The target was the histidine-containing phosphotransfer (HPt) domain of a protein from Propionivibrio; domains of this family relay phosphoryl groups in bacterial signalling. Its site was a largely helical surface mixing charged, aromatic and aliphatic side chains, and the binder was a nanobody of 116 residues. All structures and effects on binding reported here came from computation, not experiment.

Target sequence: MNEVKQDAAVRQQESAGTTSTSSALASLRRIRIDEALARFGGDQERYIHWLIEFTEHGPNAAAQIRQAITNGTIDAATKLAHALKGRTGMLGMGELHAICQTLELALRSGDPPLMWLEELETAVDEMRAQITTALGPGR

Starting nanobody: QVQLVESGGGLVQPGGRLRLSCAASGFIDDNAVFQWYRQSPGTERELVAAIYLADGSADYGDSVKGRFTISRDNAKTTVYLEMNSLKPEDTATYYCSAYHDDDDYWGRGTQVTVSS

The predicted pose of the binder on its target:
């Protein structure tokens, strides 16, 4: 594990001018950044790359889940919820991960999914907006 | 229980190439992130590359961009690291790791030595 490397990078990034990336990450809410960043070896730029990809992937996945539920293709919806659960877990998005898990269980058990789908859509959009604000377009 | 086994390491001359494999046994689905790390004696472990099995999205450390390629074969639950234009500074033990279902798994490592 690269804990010493992470500590040194964080301490170094408190200086002015060249630390906007570390400050931008620290501004994010509802993400367990330290846990997720450890999976990327403390490589902030790589982690940010995957967060920015989520601003497209997350909303697209949520829309695909809704479409599958609307079309009655519950097995497809279940697979999509499972995949989004994994990605949100990898990125440290604990609340989104838990919503995806609850939705996946509802789909597998035949319970009504709509409340959890709506919660997912709201949380995905809030996370997308937060990432966009903190990390900017094209970052 | 999941086990990761690396293979494909060895001794190669500068400018050469190697292909590492990381095979997973046990239950692991395509909702996993596989990673390659490397470590030389006396240094800290460095993340080399990562791949998300579900869609093949990949990323690389700066020191290996353009020379290394990570890829997947989901049917075999195996991830590869194609290493080209090898340099002496690439000499290290290479470890495979996987994140799946809130758990992290590690292989035992395979040695890569780049020397004349």
């Amino acid at each position: 594990m690269n804990e010493v490397k992470q500590d040194a990078a964080v301490r170094q990034q408190e200086s002015a001018g060249t630390t906007s990336t570390s400050s931008a990450l620290a501004s994010l809410r509802r993400i367990r950044i330290d846990e997720a960043l450890a999976r990327f070896g403390g490589d902030q730029e790589r982690y940010i790359h995957w967060l920015i990809e989520f601003t497209e992937h997350g909303p697209n996945a949520a829309a695909q889940i809704r479409q599958a539920i609307t079309n009655g293709t519950i097995d497809a919806a279940t697979k999509l919820a499972h995949a989004l659960k994994g990605r949100t877990g990898m990125l440290g998005m604990g609340e989104l991960h838990a919503i995806c898990q609850t939705l996946e269980l509802a789909l597998r058990s035949g319970d009504p999914p709509l409340m959890w789908l709506e919660e997912l859509e709201t949380a995905v959009d809030e996370m997308r907006a937060q990432i966009t604000t903190a990390l900017g377009p094209g970052r | 229980q999941v086990q990761l086994v690396e293979s494909g390491g060895g001794l190669v001359q500068p400018g050469g190439r190697l292909r590492l494999s990381c095979a997973a046994s046990g239950f692991i689905d395509d909702n996993a992130v596989f990673q390659w790390y490397r470590q030389s004696p006396g240094t800290e472990r460095e993340l080399v590359a990562a791949i998300y099995l579900a869609d093949g999205s990949a990323d690389y450390g700066d020191s290996v961009k353009g020379r290394f390629t990570i890829s997947r074969d989901n049917a075999k639950t195996t991830v590869y690291l194609e290493m080209n234009s090898l340099k002496p500074e690439d000499t290290a033990t290479y470890y495979c790791s996987a994140y799946h279902d809130d758990d992290d798994y590690w292989g035992r490592g395979t040695q890569v030595t780049v020397s004349s």

Residues are numbered sequentially along each chain, not by an antibody scheme. Every mutation was made in the nanobody, and each mutant was compared with the baseline, the best design up to that point.

## Mutant 1: position 33

Valine 33, in CDR1, was changed to phenylalanine. The starting nanobody had no reliably modelled placement, so the valine's contacts were unknown. Here the mutation raised predicted binding greatly, and the mutant became the baseline. Phe33 lay against the target's Phe40, Trp50 and Met90, and covering this hydrophobic patch may have helped the nanobody settle into one orientation.

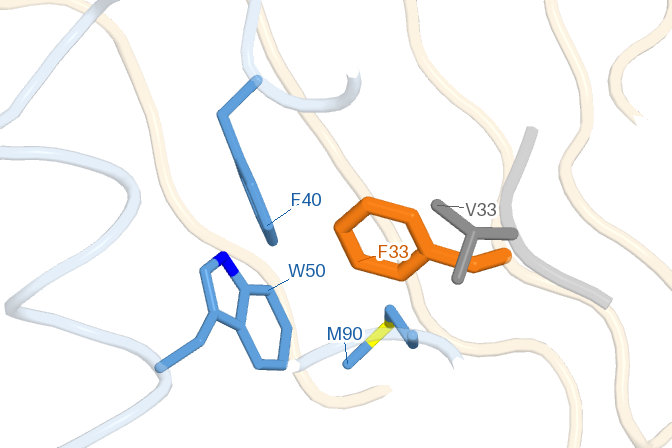
Valine 33 (gray) to phenylalanine (orange), with the target's Phe40, Trp50 and Met90 (blue). Here and below, any dashes link polar atoms that lie close in one sampled model; the text goes by what most predictions agree on, which may be fewer bonds.

## Mutant 2: position 59

Aspartate 59, in CDR2, was changed to asparagine. It had formed a salt bridge with the target's Arg46 and rested against His49 and Trp50. The mutant's computed binding was judged far worse, and the baseline stood. Asn59 kept both ring contacts and hydrogen-bonded to His49, but the salt bridge vanished, as did a hydrogen bond from the nanobody's Gln35 to the target's Arg39 backbone. Since the two side chains are nearly the same shape, the charge was probably what mattered.

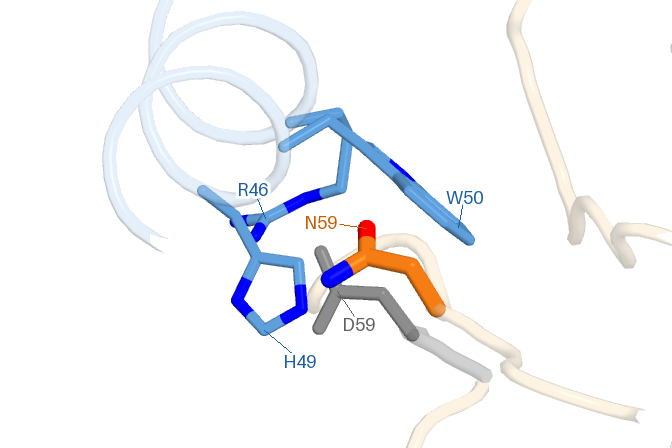
Aspartate 59 to asparagine, with the target's Arg46, His49 and Trp50.

## Mutant 3: position 52

Tyrosine 52, in CDR2, was changed to phenylalanine. It had touched the target's Trp50 and Arg87 and hydrogen-bonded to the Ala83 backbone. With this mutation, modelled binding appeared enhanced, and Phe52 was carried forward. The ring now lay on the target's Ala83, Gly86 and Arg87. The nanobody's Asp29, Asn31 and Ser57 gained contacts, although Asn31 lost a hydrogen bond and Asp104 its salt bridge to the target's Arg39. The benefit may have come from this wider adjustment more than from the missing hydroxyl itself.

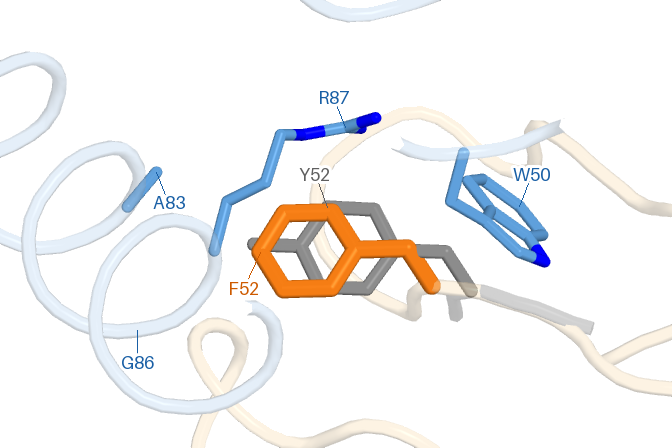
Tyrosine 52 to phenylalanine, with the target's Trp50, Ala83, Gly86 and Arg87.

## Mutant 4: position 102

Aspartate 102, in CDR3, which only grazed the target's His97, was changed to glutamate. The prediction placed the mutant about level with the baseline, so aspartate stayed. Glu102 also just brushed His97, suggesting that extra reach offered little at this edge of the site.

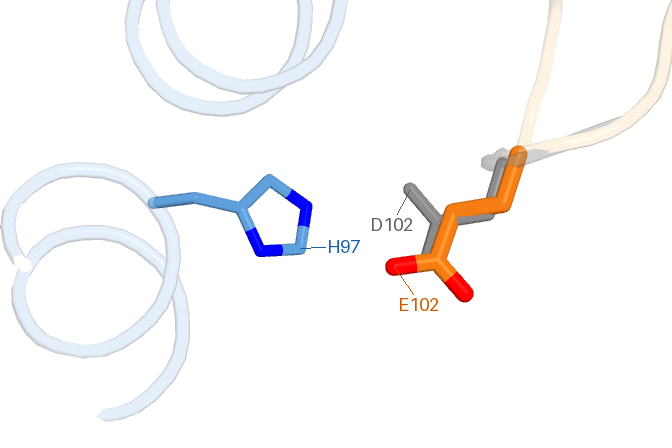
Aspartate 102 to glutamate, with the target's His97.

## Mutant 5: positions 33, 59 and 99

Phenylalanine 33 was changed to methionine, aspartate 59 to threonine, and tyrosine 99, in CDR3, to tryptophan. Phe33 had covered the hydrophobic patch, Asp59 had paired with the target's Arg46, and Tyr99 had lain against its Arg39, Gly89 and Met90. Predicted affinity decreased sharply, and the set was dropped.

Met33 exchanged the target's Trp50 for Arg39, while Trp99 kept the tyrosine's partners. Thr59 touched the target's Phe40 and Arg46 without a salt bridge, and the nanobody's Asp62 lost its own bridge to Arg46. The lost charge pairing was a plausible cause, given mutant 2, but no single mutation could be blamed.

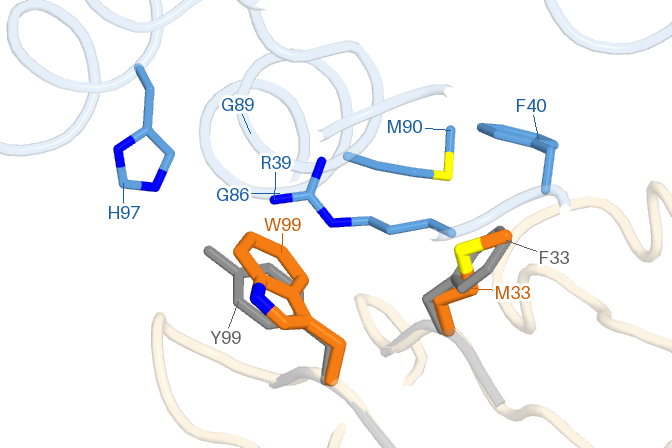
Tyrosine 99 to tryptophan and phenylalanine 33 to methionine, with the old binder overlaid on the new pose near the target's Arg39, Phe40 and Met90.

## Mutant 6: position 57

Serine 57, in CDR2, was changed to alanine. It had touched the target's Trp50 and hydrogen-bonded to Arg87. Here the mutation kept expected binding about steady, and serine was retained. Ala57 still met Trp50 but lacked the hydrogen bond, while the nanobody's Asp104 regained its salt bridge to the target's Arg39. The serine's bond was apparently either minor or compensated.

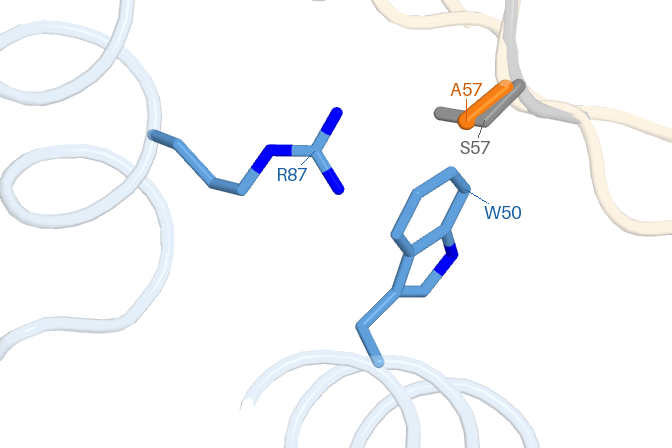
Serine 57 to alanine, with the target's Trp50 and Arg87.

## Mutant 7: position 99

Tyrosine 99, which lay against the target's Arg39, Gly89 and Met90, was changed to phenylalanine. Computed binding was judged roughly equivalent, leaving the baseline unchanged. Phe99 touched the same residues, so the hydroxyl seemed to add little.

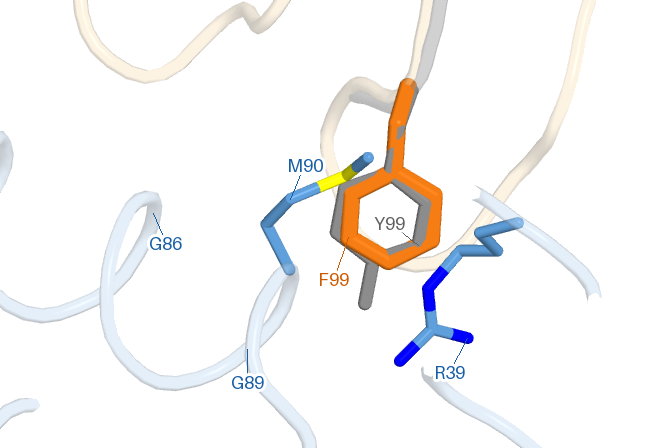
Tyrosine 99 to phenylalanine, with the target's Arg39, Gly89 and Met90.

## Mutant 8: position 33

Phenylalanine 33, in contact with the target's Phe40, Trp50 and Met90, was changed to alanine. Modelled binding appeared essentially unaffected, and phenylalanine stayed. Ala33 reached only Met90, but the nanobody's Phe52 left the target's Gly86 and picked up Trp50 and Met90. This neighbouring ring may have compensated; in any case, the large gain in mutant 1 did not make Phe33 indispensable.

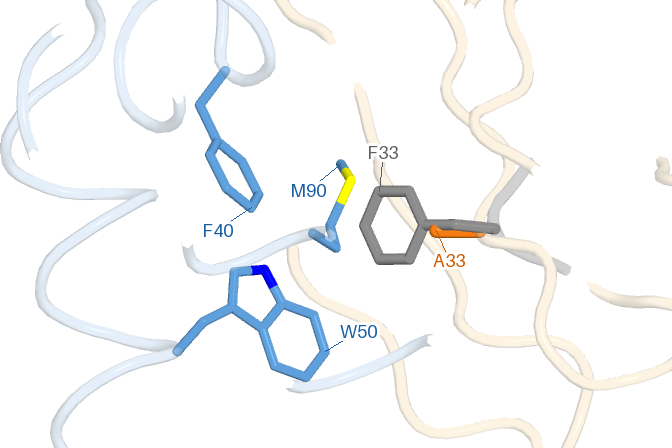
Phenylalanine 33 to alanine, with the target's Phe40, Trp50 and Met90.

## Mutant 9: positions 30, 52 and 55

Aspartate 30, in CDR1, was changed to tyrosine, phenylalanine 52 to glycine, and aspartate 55, in CDR2, to leucine. Asp30 had no persistent contact, Phe52 lay on the target's Ala83, Gly86 and Arg87, and Asp55 formed a salt bridge with Arg87 while sitting near the like-charged Glu53. The prediction placed this mutant far below the baseline, and it was discarded.

Tyr30 touched the target's His82 and Ala83 and hydrogen-bonded to the Lys79 backbone, Leu55 met His57, and Gly52 merely skimmed Trp50. The target's Arg87 lost the ring, the salt bridge and the hydrogen bond from the nanobody's Ser57. Those losses probably outweighed the peripheral gains, though the mutations were not separated.

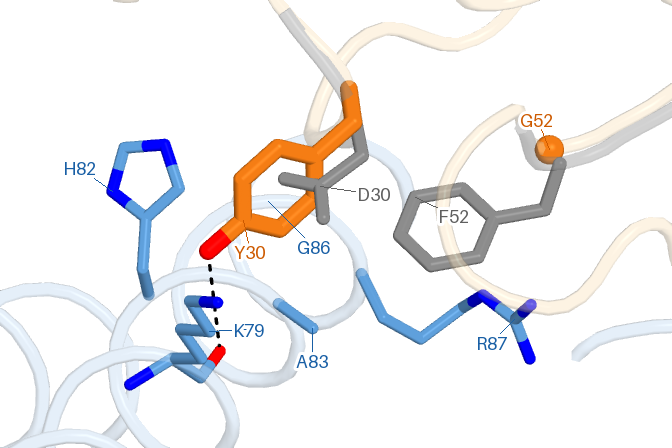
Phenylalanine 52 to glycine and aspartate 30 to tyrosine, with the target's Lys79, His82, Ala83 and Arg87.

## Mutant 10: position 33

Phenylalanine 33, still on the target's Phe40, Trp50 and Met90, was changed to tyrosine. Predicted affinity fell steeply, and the baseline held. Tyr33 had the same partners, and small shifts elsewhere did not explain so large a loss. One possibility was that its hydroxyl, at the tip of a long rigid side chain, was crowded or buried without a polar partner.

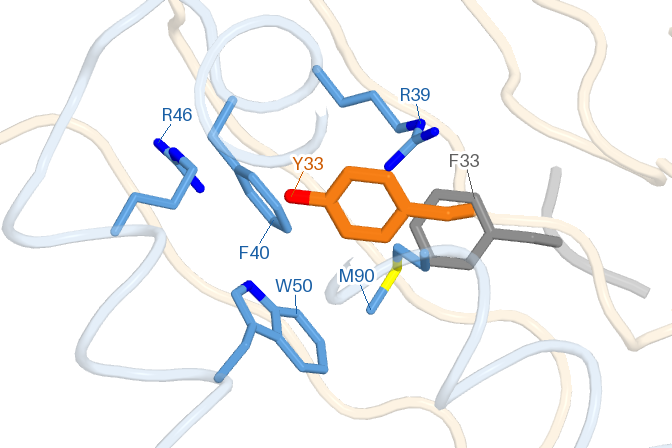
Phenylalanine 33 to tyrosine, with the target's Phe40, Trp50 and Met90.

## Mutant 11: positions 31, 34 and 50

Asparagine 31 was changed to serine and phenylalanine 34 to methionine, both in CDR1, and alanine 50, in CDR2, to serine. Asn31 had touched the target's His82 and Gly86, Phe34 had made no lasting contact, and Ala50 had grazed the target's Trp50. Here the combination raised predicted binding, and all three mutations entered the baseline.

Ser31 hydrogen-bonded to the target's His82, Ser50 sat more closely against Trp50, and Met34 remained off the interface. The nanobody's Phe33 traded the target's Phe40 for Arg87, Phe52 traded Gly86 for Trp50, and Ser57 lost its hydrogen bond. Either serine could have helped, as could an indirect effect of Met34.

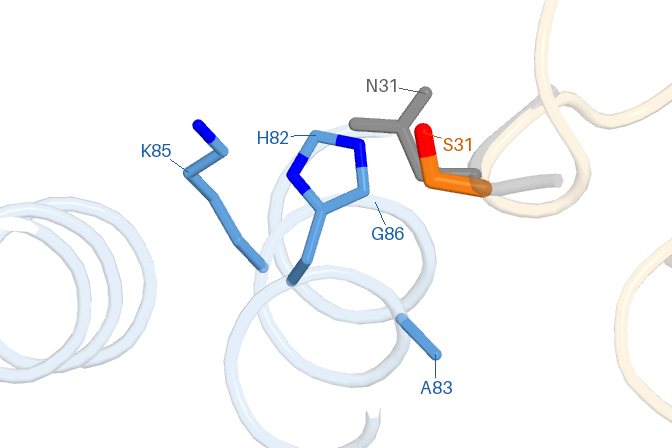
Asparagine 31 to serine, with the target's His82, Ala83 and Gly86.

## Mutant 12: position 31

Serine 31, which touched and hydrogen-bonded to the target's His82, was changed to tryptophan. Computed binding was judged worse, so serine stayed. Trp31 also bonded to His82 and reached Gly86, but the nanobody's Asp29 no longer rested on His82, and Phe33 slipped from the target's Arg87 back to Phe40. The bulky indole may have displaced the loop.

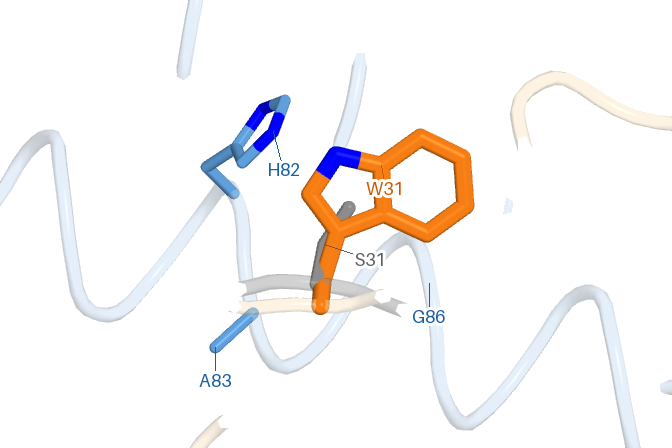
Serine 31 to tryptophan, with the target's His82, Ala83 and Gly86.

## Mutant 13: position 31

Serine 31, the partner of the target's His82, was changed to leucine. Modelled binding appeared diminished, and the mutation was not kept. Leu31 made no stable contact, and the nanobody's Asp29 lost both its hydrogen bond and its close fit to His82. Together with the tryptophan result, this suggested that a small polar residue best let the loop approach the histidine.

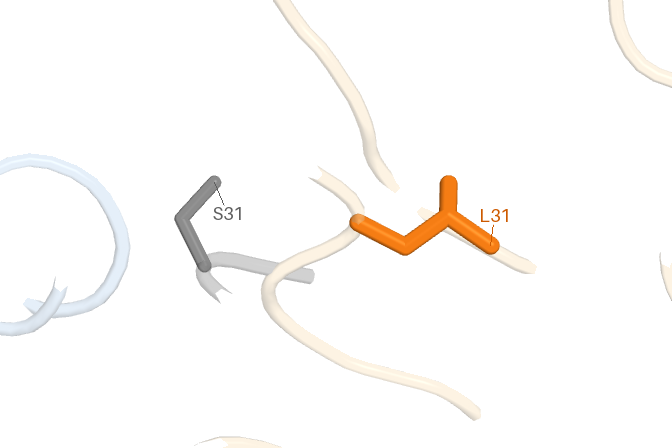
Serine 31 to leucine, with the old binder overlaid on the new pose and no target residue near enough to draw.

## Mutant 14: positions 30, 57 and 59

Aspartate 30 was changed to asparagine, serine 57 to isoleucine, and aspartate 59 to arginine. Asp30 had brushed the target's Lys79, Ser57 had touched Trp50, and Asp59 had bridged to Arg46 beside His49 and Trp50. The prediction put the mutant far below the baseline, which was retained.

Asn30 remained marginal, Ile57 added the target's His57, and Arg59 paired with Glu53 instead of Arg46. The new salt bridge did not rescue the combination. Charge reversal near Arg46 was the likeliest cause, consistent with the other replacements of Asp59, although it was not tested alone.

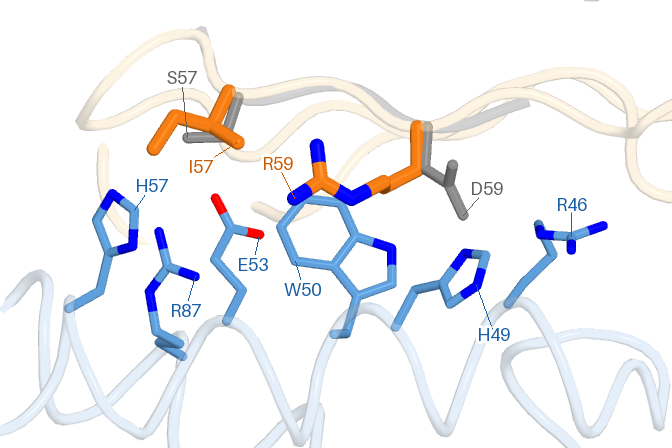
Aspartate 59 to arginine and serine 57 to isoleucine, with the target's Arg46, Trp50, Glu53 and His57.

## Mutant 15: position 33

Phenylalanine 33, now against the target's Trp50, Arg87 and Met90, was changed to threonine. Predicted affinity was roughly maintained, and the baseline stood. Thr33 touched only Met90, which the nanobody's Phe52 also reached, perhaps compensating as it had with alanine. Threonine resembles the original valine in shape, so the poor start probably reflected its surroundings as well as side-chain size.

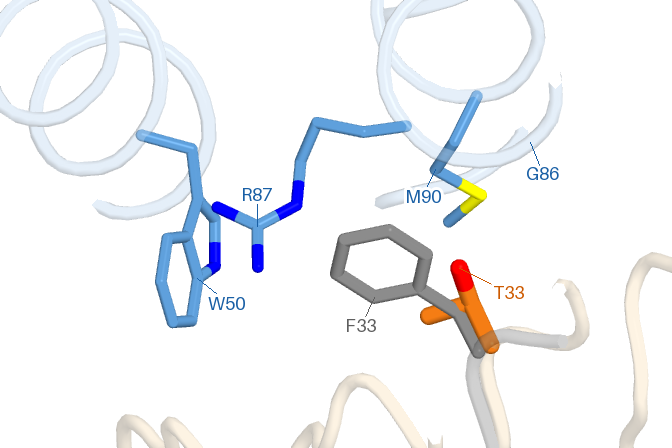
Phenylalanine 33 to threonine, with the target's Trp50, Arg87 and Met90.

## Mutant 16: position 99

Tyrosine 99, lying on the target's Arg39, Gly89 and Met90, was changed to valine. Here the mutation left expected binding about the same, and tyrosine stayed. Val99 lost only Gly89, while the target's Arg39 gained a hydrogen bond to the nanobody's Asp102 backbone and a salt bridge to Asp104. A smaller hydrophobic group seemed sufficient, possibly helped by these polar contacts.

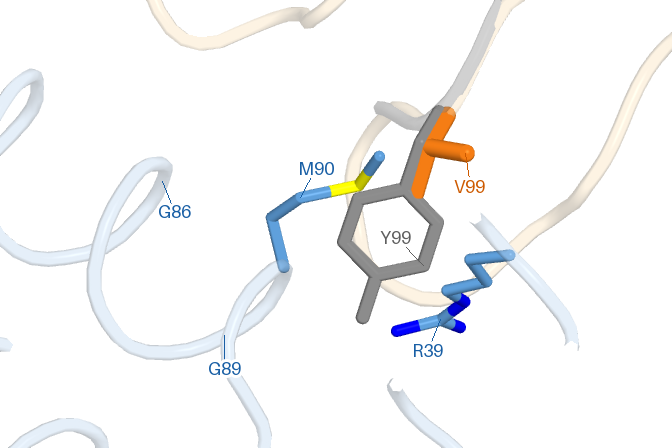
Tyrosine 99 to valine, with the target's Arg39, Gly89 and Met90.

## Mutant 17: position 52

Phenylalanine 52, against the target's Trp50, Ala83 and Arg87, was changed back to tyrosine. Computed binding was judged about equivalent, and phenylalanine was retained. Tyr52 kept those contacts and restored the hydrogen bond to the Ala83 backbone. The advantage of phenylalanine in mutant 3 thus seemed to depend on the surrounding sequence.

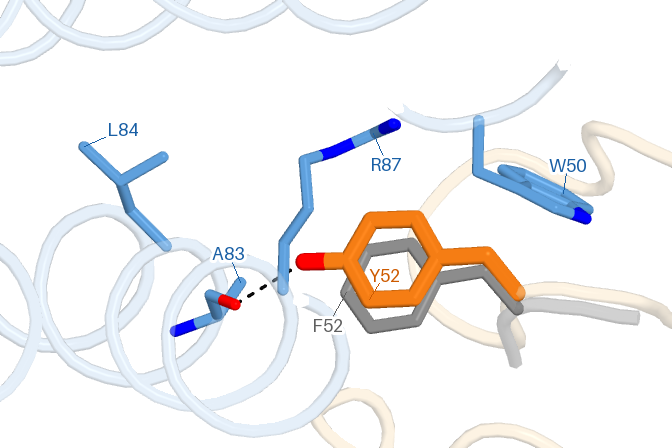
Phenylalanine 52 to tyrosine, with the target's Trp50, Ala83 and Arg87.

## What the target favored

The best design was mutant 11, predicted to bind far better than the start and with a confidently modelled interface. It carried asparagine 31 to serine, valine 33 to phenylalanine, phenylalanine 34 to methionine, alanine 50 to serine and tyrosine 52 to phenylalanine.

Final nanobody: QVQLVESGGGLVQPGGRLRLSCAASGFIDDSAFMQWYRQSPGTERELVASIFLADGSADYGDSVKGRFTISRDNAKTTVYLEMNSLKPEDTATYYCSAYHDDDDYWGRGTQVTVSS

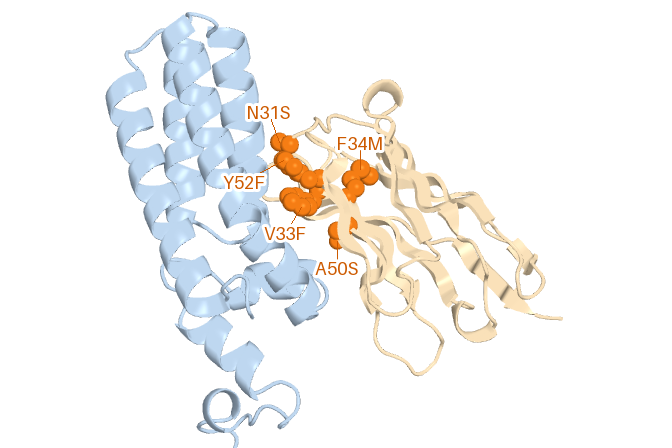
The final complex, with the target pale blue, the nanobody pale orange and side chains that differ from the start as orange spheres.

The predictions favored acidic side chains facing the target's arginines: most clearly the nanobody's Asp59, joined by Asp62, at Arg46, and less certainly Asp55 at Arg87. They favored an aromatic ring at nanobody position 52, against the target's Trp50, Ala83 and Arg87, with phenylalanine at 33 covering Met90, although alanine or threonine could serve there alongside Phe52. A small polar residue at 31, together with Asp29, suited the target's His82. Nanobody positions 57, 99 and 102 tolerated the single substitutions tried, while Gln35, Tyr37 and Leu47 met the target's Arg39 to Gly41 stretch but were never varied.

The predictions disfavored losing the negative charge at nanobody position 59, tyrosine at 33, bulky hydrophobic residues at 31, and a combination that stripped the target's Arg87 of both its ring and its salt bridge.